User: The target is YhcF, a GntR-family DNA-binding transcriptional regulator: MELTVDPSDPLPPYEQVRRRLHDLITAGALADDERLPPVRQLAGDLGLAAGTVARAYKLLEEEGLLLTRRGAGTRVRRSAGAGPRGRLLGEQTATFVARARELGFTADEIRRAVDGAL
The starting minibinder is: SNKDEIQFGFLKILLFSELIDVLRKYPNASKKEKEEAIEKILKKGEKILQKKKYFVDEDGKKIKLTEENREEVIKAALKILKKDLLKFAEENN
Where do they meet?

Model: The binder's first helix covers a hydrophobic target patch including L3, L21, L24 and L42, bordered by R20, D23, E34, Q41 and D45. All structures and effects here are computed predictions, not measurements. Each mutant edits the best binder so far, the template.

User: Binder L14 grazes target L3, F16 meets A29, and I20 meets L24. L14F+F16L+I20L: good idea or bad idea?

Model: Good idea; predicted affinity rises, making this the template. F14 packs against target L3, L16 keeps A29, and L20 adds D23. The fit may be closer, though no edit is isolated.

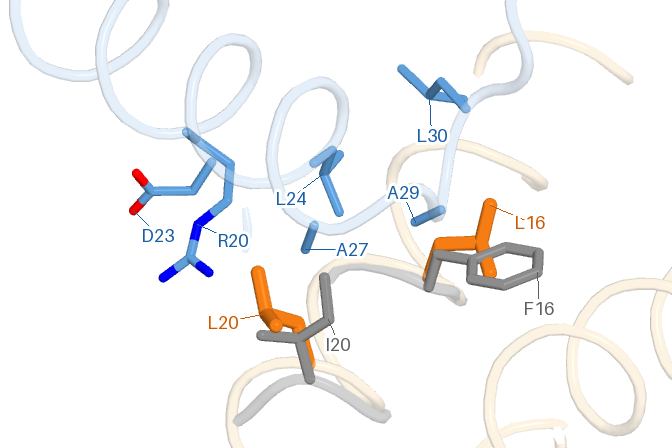
I20L and F16L near target D23, L24 and A29, with old side chains gray, new ones orange and target residues blue. Throughout, dashed lines are the polar contacts of just the one model drawn; some don't hold up in repeat predictions, and the text doesn't count them.

User: Binder G9 brushes target P37, and F88 covers A27, G28 and A29. Should G9L+F88Y keep, gain or lose binding?

Model: It is likely to lose a great deal. The mutant has no reliable placement, so contacts cannot explain why.

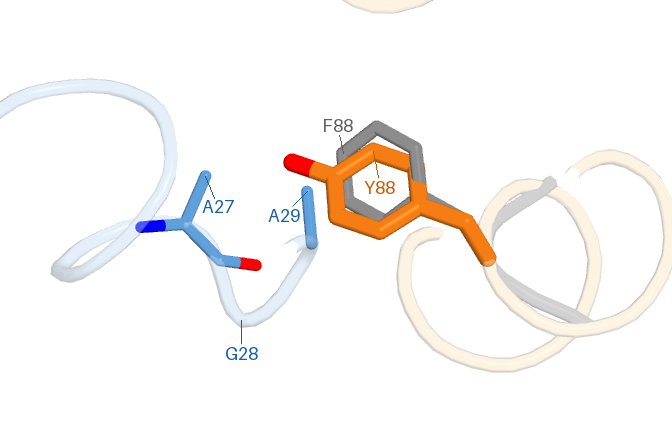
F88Y, laid onto the earlier pose, near target A27, G28 and A29.

User: Binder Q7 hydrogen-bonds to target Q41, F14 meets L3, and E91 skims G28. Say whether Q7N+F14L+E91K raises binding.

Model: It does in the prediction, and becomes the template. All three positions keep their contacts, leaving the gain unexplained.

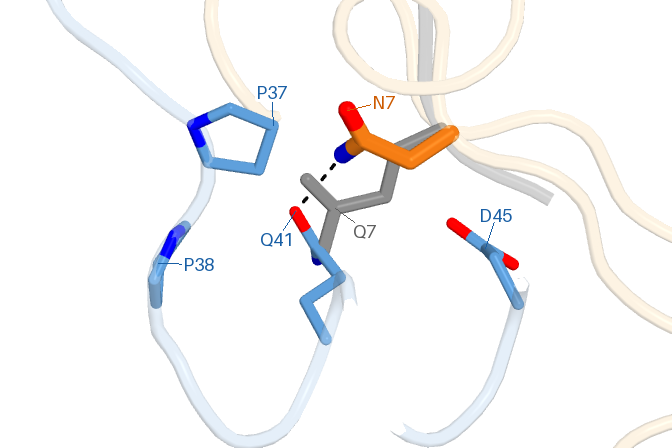
Q7N near target P37, Q41 and D45.

User: Binder G9 grazes target P37, and L16 rests on A29. True or false: G9Y+L16F changes binding very little.

Model: False; modelled binding deteriorates. Y9 reaches target E34 and R35, while F16 keeps A29. Either ring may be too bulky.

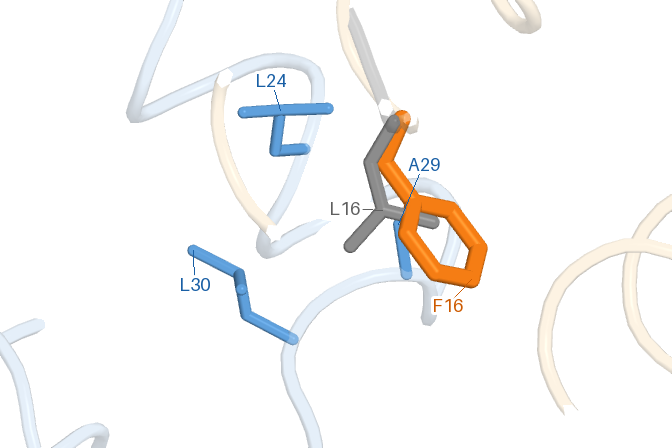
L16F near target L24, A29 and L30.

User: Binder K12 forms a salt bridge with target E34, and L16 touches A29. Is K12F+L16I a good idea?

Model: A bad one; predicted binding drops sharply. F12 meets target L30 and I16 keeps A29, but the bridge goes, and binder F10 and I13 lose some packing. Both losses could matter.

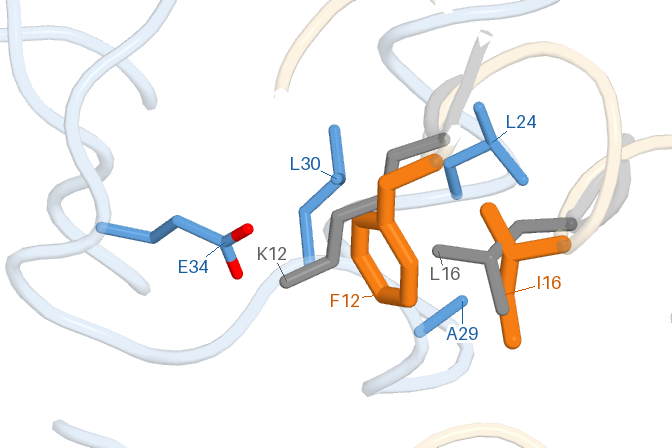
K12F and L16I near target A29, L30 and E34.

User: Binder S1 skims target G44 and G47, and I6 brushes D45. What is expected of S1Y+I6H?

Model: Likely weaker binding. Y1 lies against target Q41, G44 and D45 and hydrogen-bonds to G44's backbone, while H6 has no lasting contact. Binder F10 loses target L3, perhaps outweighing those additions.

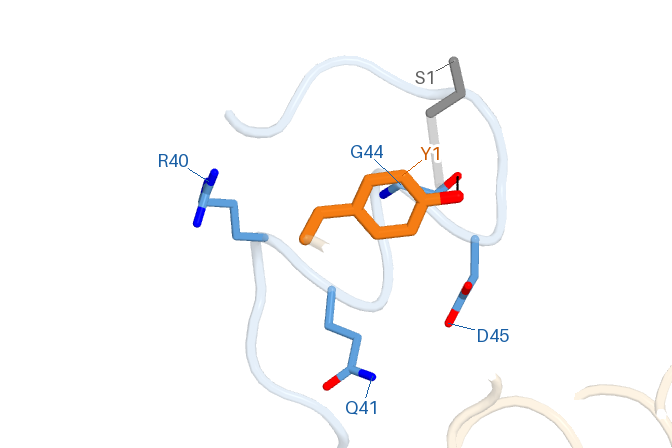
S1Y near target Q41, G44 and D45, with the old binder laid onto the new pose.

User: Binder N2 grazes target G44, N7 bonds to Q41, and L20 meets D23 and L24. Say whether N2K+N7S+L20I raises binding.

Model: It doesn't; predicted binding is about flat, and the template stays. K2 still grazes target G44, S7 hydrogen-bonds to D45, and I20 trades D23 for A29. Gains and losses may cancel.

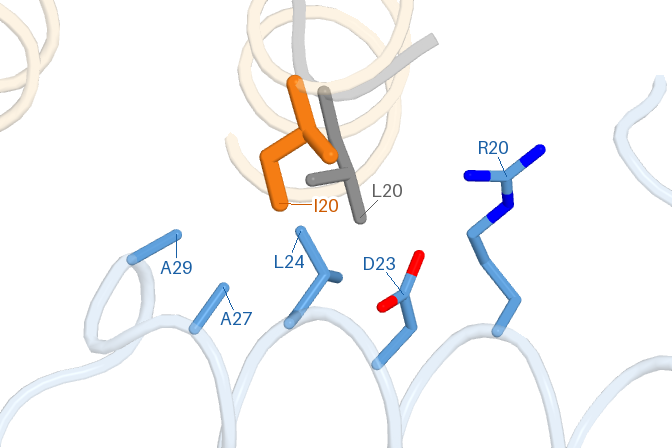
L20I near target D23, L24 and A29.

User: Binder R24 pairs with target D23, while N2 and K91 skim G44 and G28. True or false: N2Y+R24Y+K91T changes little.

Model: False; computed binding weakens. None of the new residues holds a target contact, and the missing salt bridge is a plausible cause.

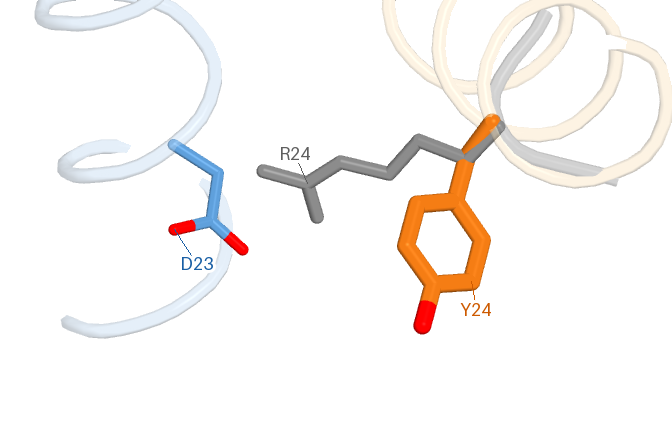
R24Y near target D23.

User: Binder I13 sits against target L21 and P37, and N2 brushes G44. N2K+I13M: good or bad?

Model: Bad; predicted binding drops. M13 keeps only target P37, and K2 has no stable partner. Branched isoleucine may fill this hydrophobic spot better than flexible methionine.

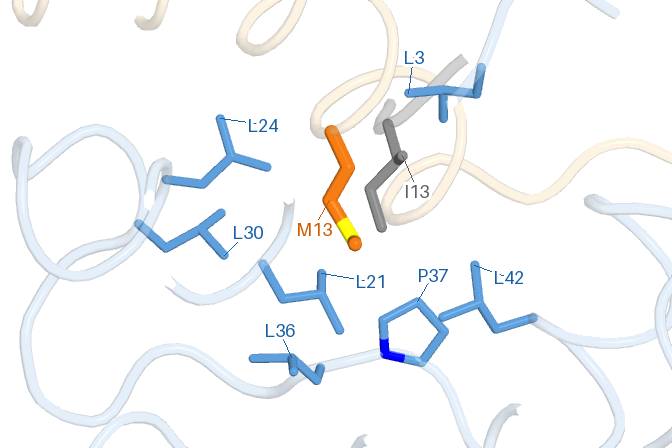
I13M near target L3, L21 and P37.

User: Binder N7 bonds to target Q41, while K62 has no regular target contact. Would N7S+K62Q keep, gain or lose binding?

Model: It is likely to gain, and both edits enter the template. S7 hydrogen-bonds to target D45, including a backbone bond, and binder E5 now bonds to Q41. Q62 remains unengaged, so these bonds are the likelier cause, although N7S is never tested alone.

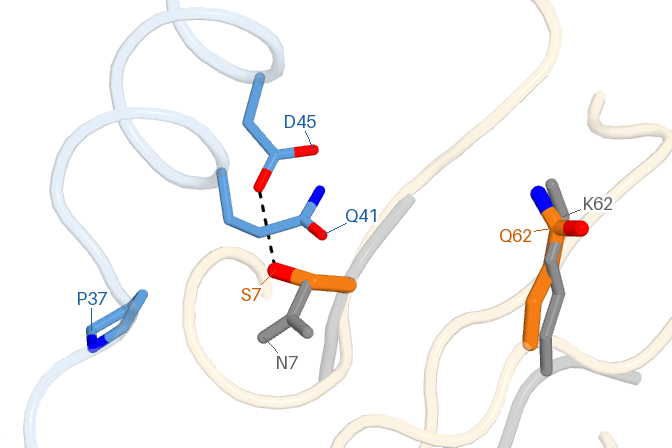
N7S and K62Q, with target P37, Q41 and D45.

User: Binder K12 pairs with target E34, and E18 rests on M1. Does K12H+E18P raise binding?

Model: No, it greatly lowers predicted binding. H12 hydrogen-bonds to target E34 in place of the bridge, P18 only grazes M1, and binder E5 and S7 each lose a bond. Proline may also distort the helix.

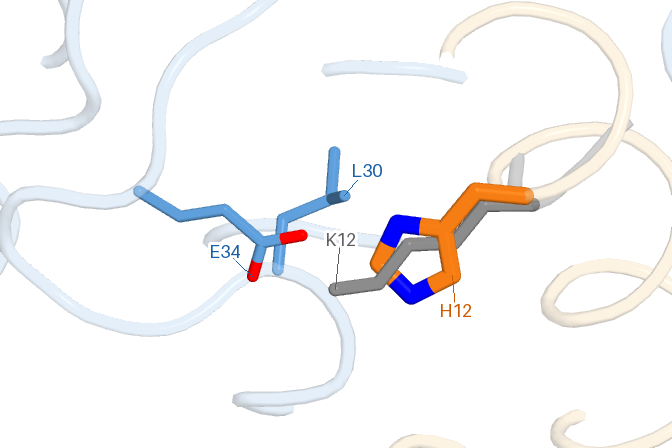
K12H near target L30 and E34.

User: Binder E5 bonds to target Q41, S17 skims residues including L3 and R20, and L20 covers D23, L24 and A27. True or false: E5I+S17Q+L20S changes little.

Model: False; modelled binding deteriorates badly. Q17 packs against target L3 and L24, but I5 and S20 make only glancing contact, and the bridges to target R20 and D23 disappear. Small, polar serine probably cannot replace leucine's packing.

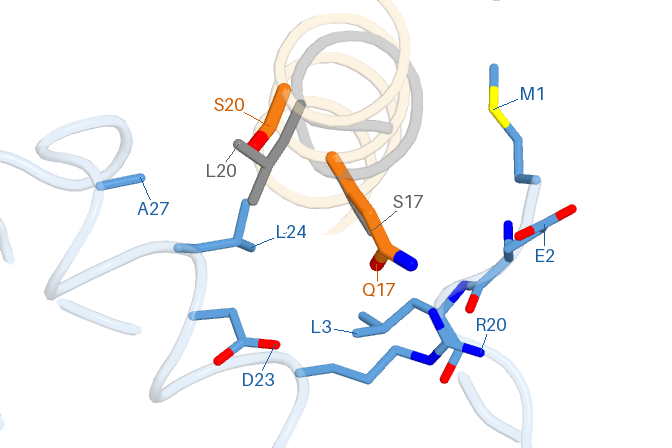
S17Q and L20S near target L3, R20, L24 and A27.

User: Binder L16 meets target A29, and R24 bridges to D23. Is L16G+R24M a good move?

Model: No; predicted affinity falls steeply. G16 merely brushes target L24, and M24 finds no steady partner. Lost packing, lost charge pairing and a floppier helix could all contribute.

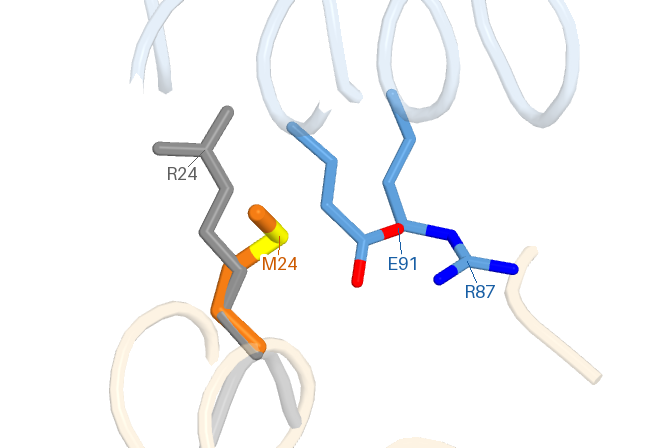
R24M with target R87 and E91, the old binder laid onto the new pose.

User: Binder K12 and R24 pair with target E34 and D23. How is K12M+R24V expected to fare?

Model: It is likely to lose binding heavily. M12 still touches target E34, while V24 disengages. Neither can form a salt bridge, suggesting that these acidic sites prefer positive partners.

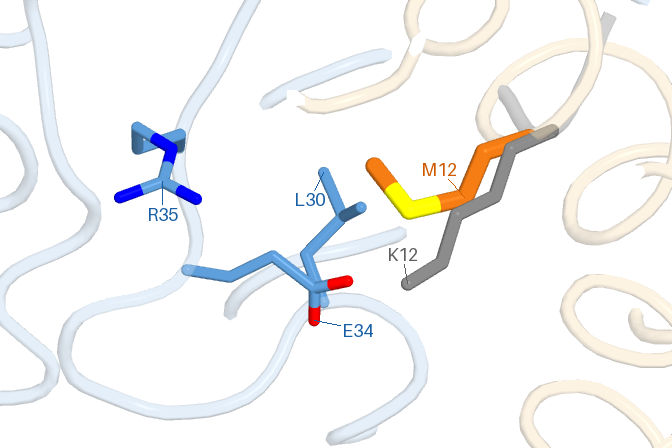
K12M near target L30, E34 and R35.

User: Binder F10 nestles among target L3, L42, D45 and L46, K12 pairs with E34, and S1 skims G44 and G47. Say whether S1L+F10R+K12N raises binding.

Model: It doesn't; predicted binding is far lower. No dependable arrangement emerges, so the cause is uncertain, though placing arginine among leucines and removing lysine's charge could both hurt.

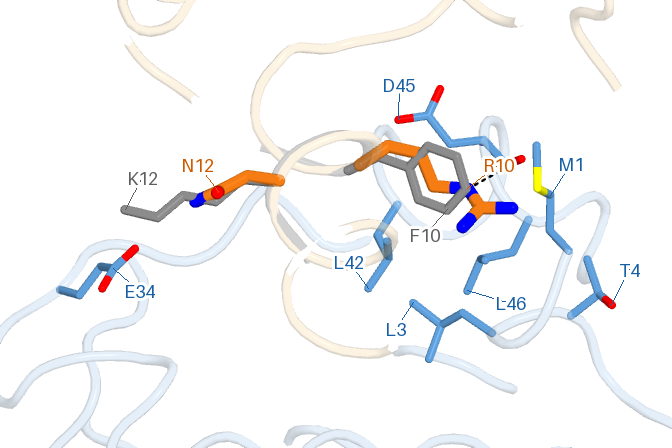
F10R and K12N with target L3, E34, L42 and L46.

User: Binder L16 meets target A29, E18 meets M1, and R24 bridges to D23. True or false: L16I+E18R+R24K changes little.

Model: False; computed binding declines. I16 keeps target A29, but R18 only grazes R20, and K24 hardly reaches D23. Position 24 may need arginine's reach as well as its charge.

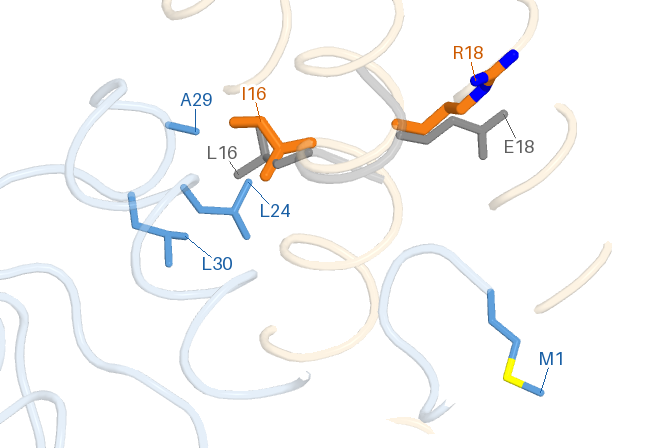
L16I and E18R near target M1, L24 and A29.

User: Which design ranks highest, and what does this target want?

Model: The template carrying Q7S+F16L+I20L+K62Q+E91K relative to the start, with far better predicted binding: SNKDEISFGFLKILLLSELLDVLRKYPNASKKEKEEAIEKILKKGEKILQKKKYFVDEDGKQIKLTEENREEVIKAALKILKKDLLKFAEKNN

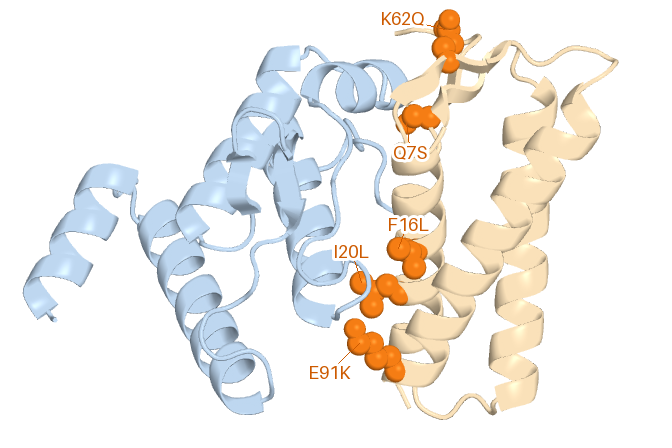
The final complex, target pale blue and binder pale orange, with side chains differing from the start as orange spheres.

The predictions favor a hydrophobic center: binder F10 and I13 against the target's leucines, L16 against A29, L20 against L24 and its neighbors, and F88 over A27 to A29. Around it, they favor binder K12, D21 and R24 pairing with target E34, R20 and D23, and binder E5 and S7 hydrogen-bonding to Q41 and D45.

They disfavor replacing binder K12 or R24, bulk at position 9, charge at 10, methionine at 13, serine at 20, and adding proline or glycine to the contact helix. Every mutant combines edits, so these preferences at single positions remain inferences.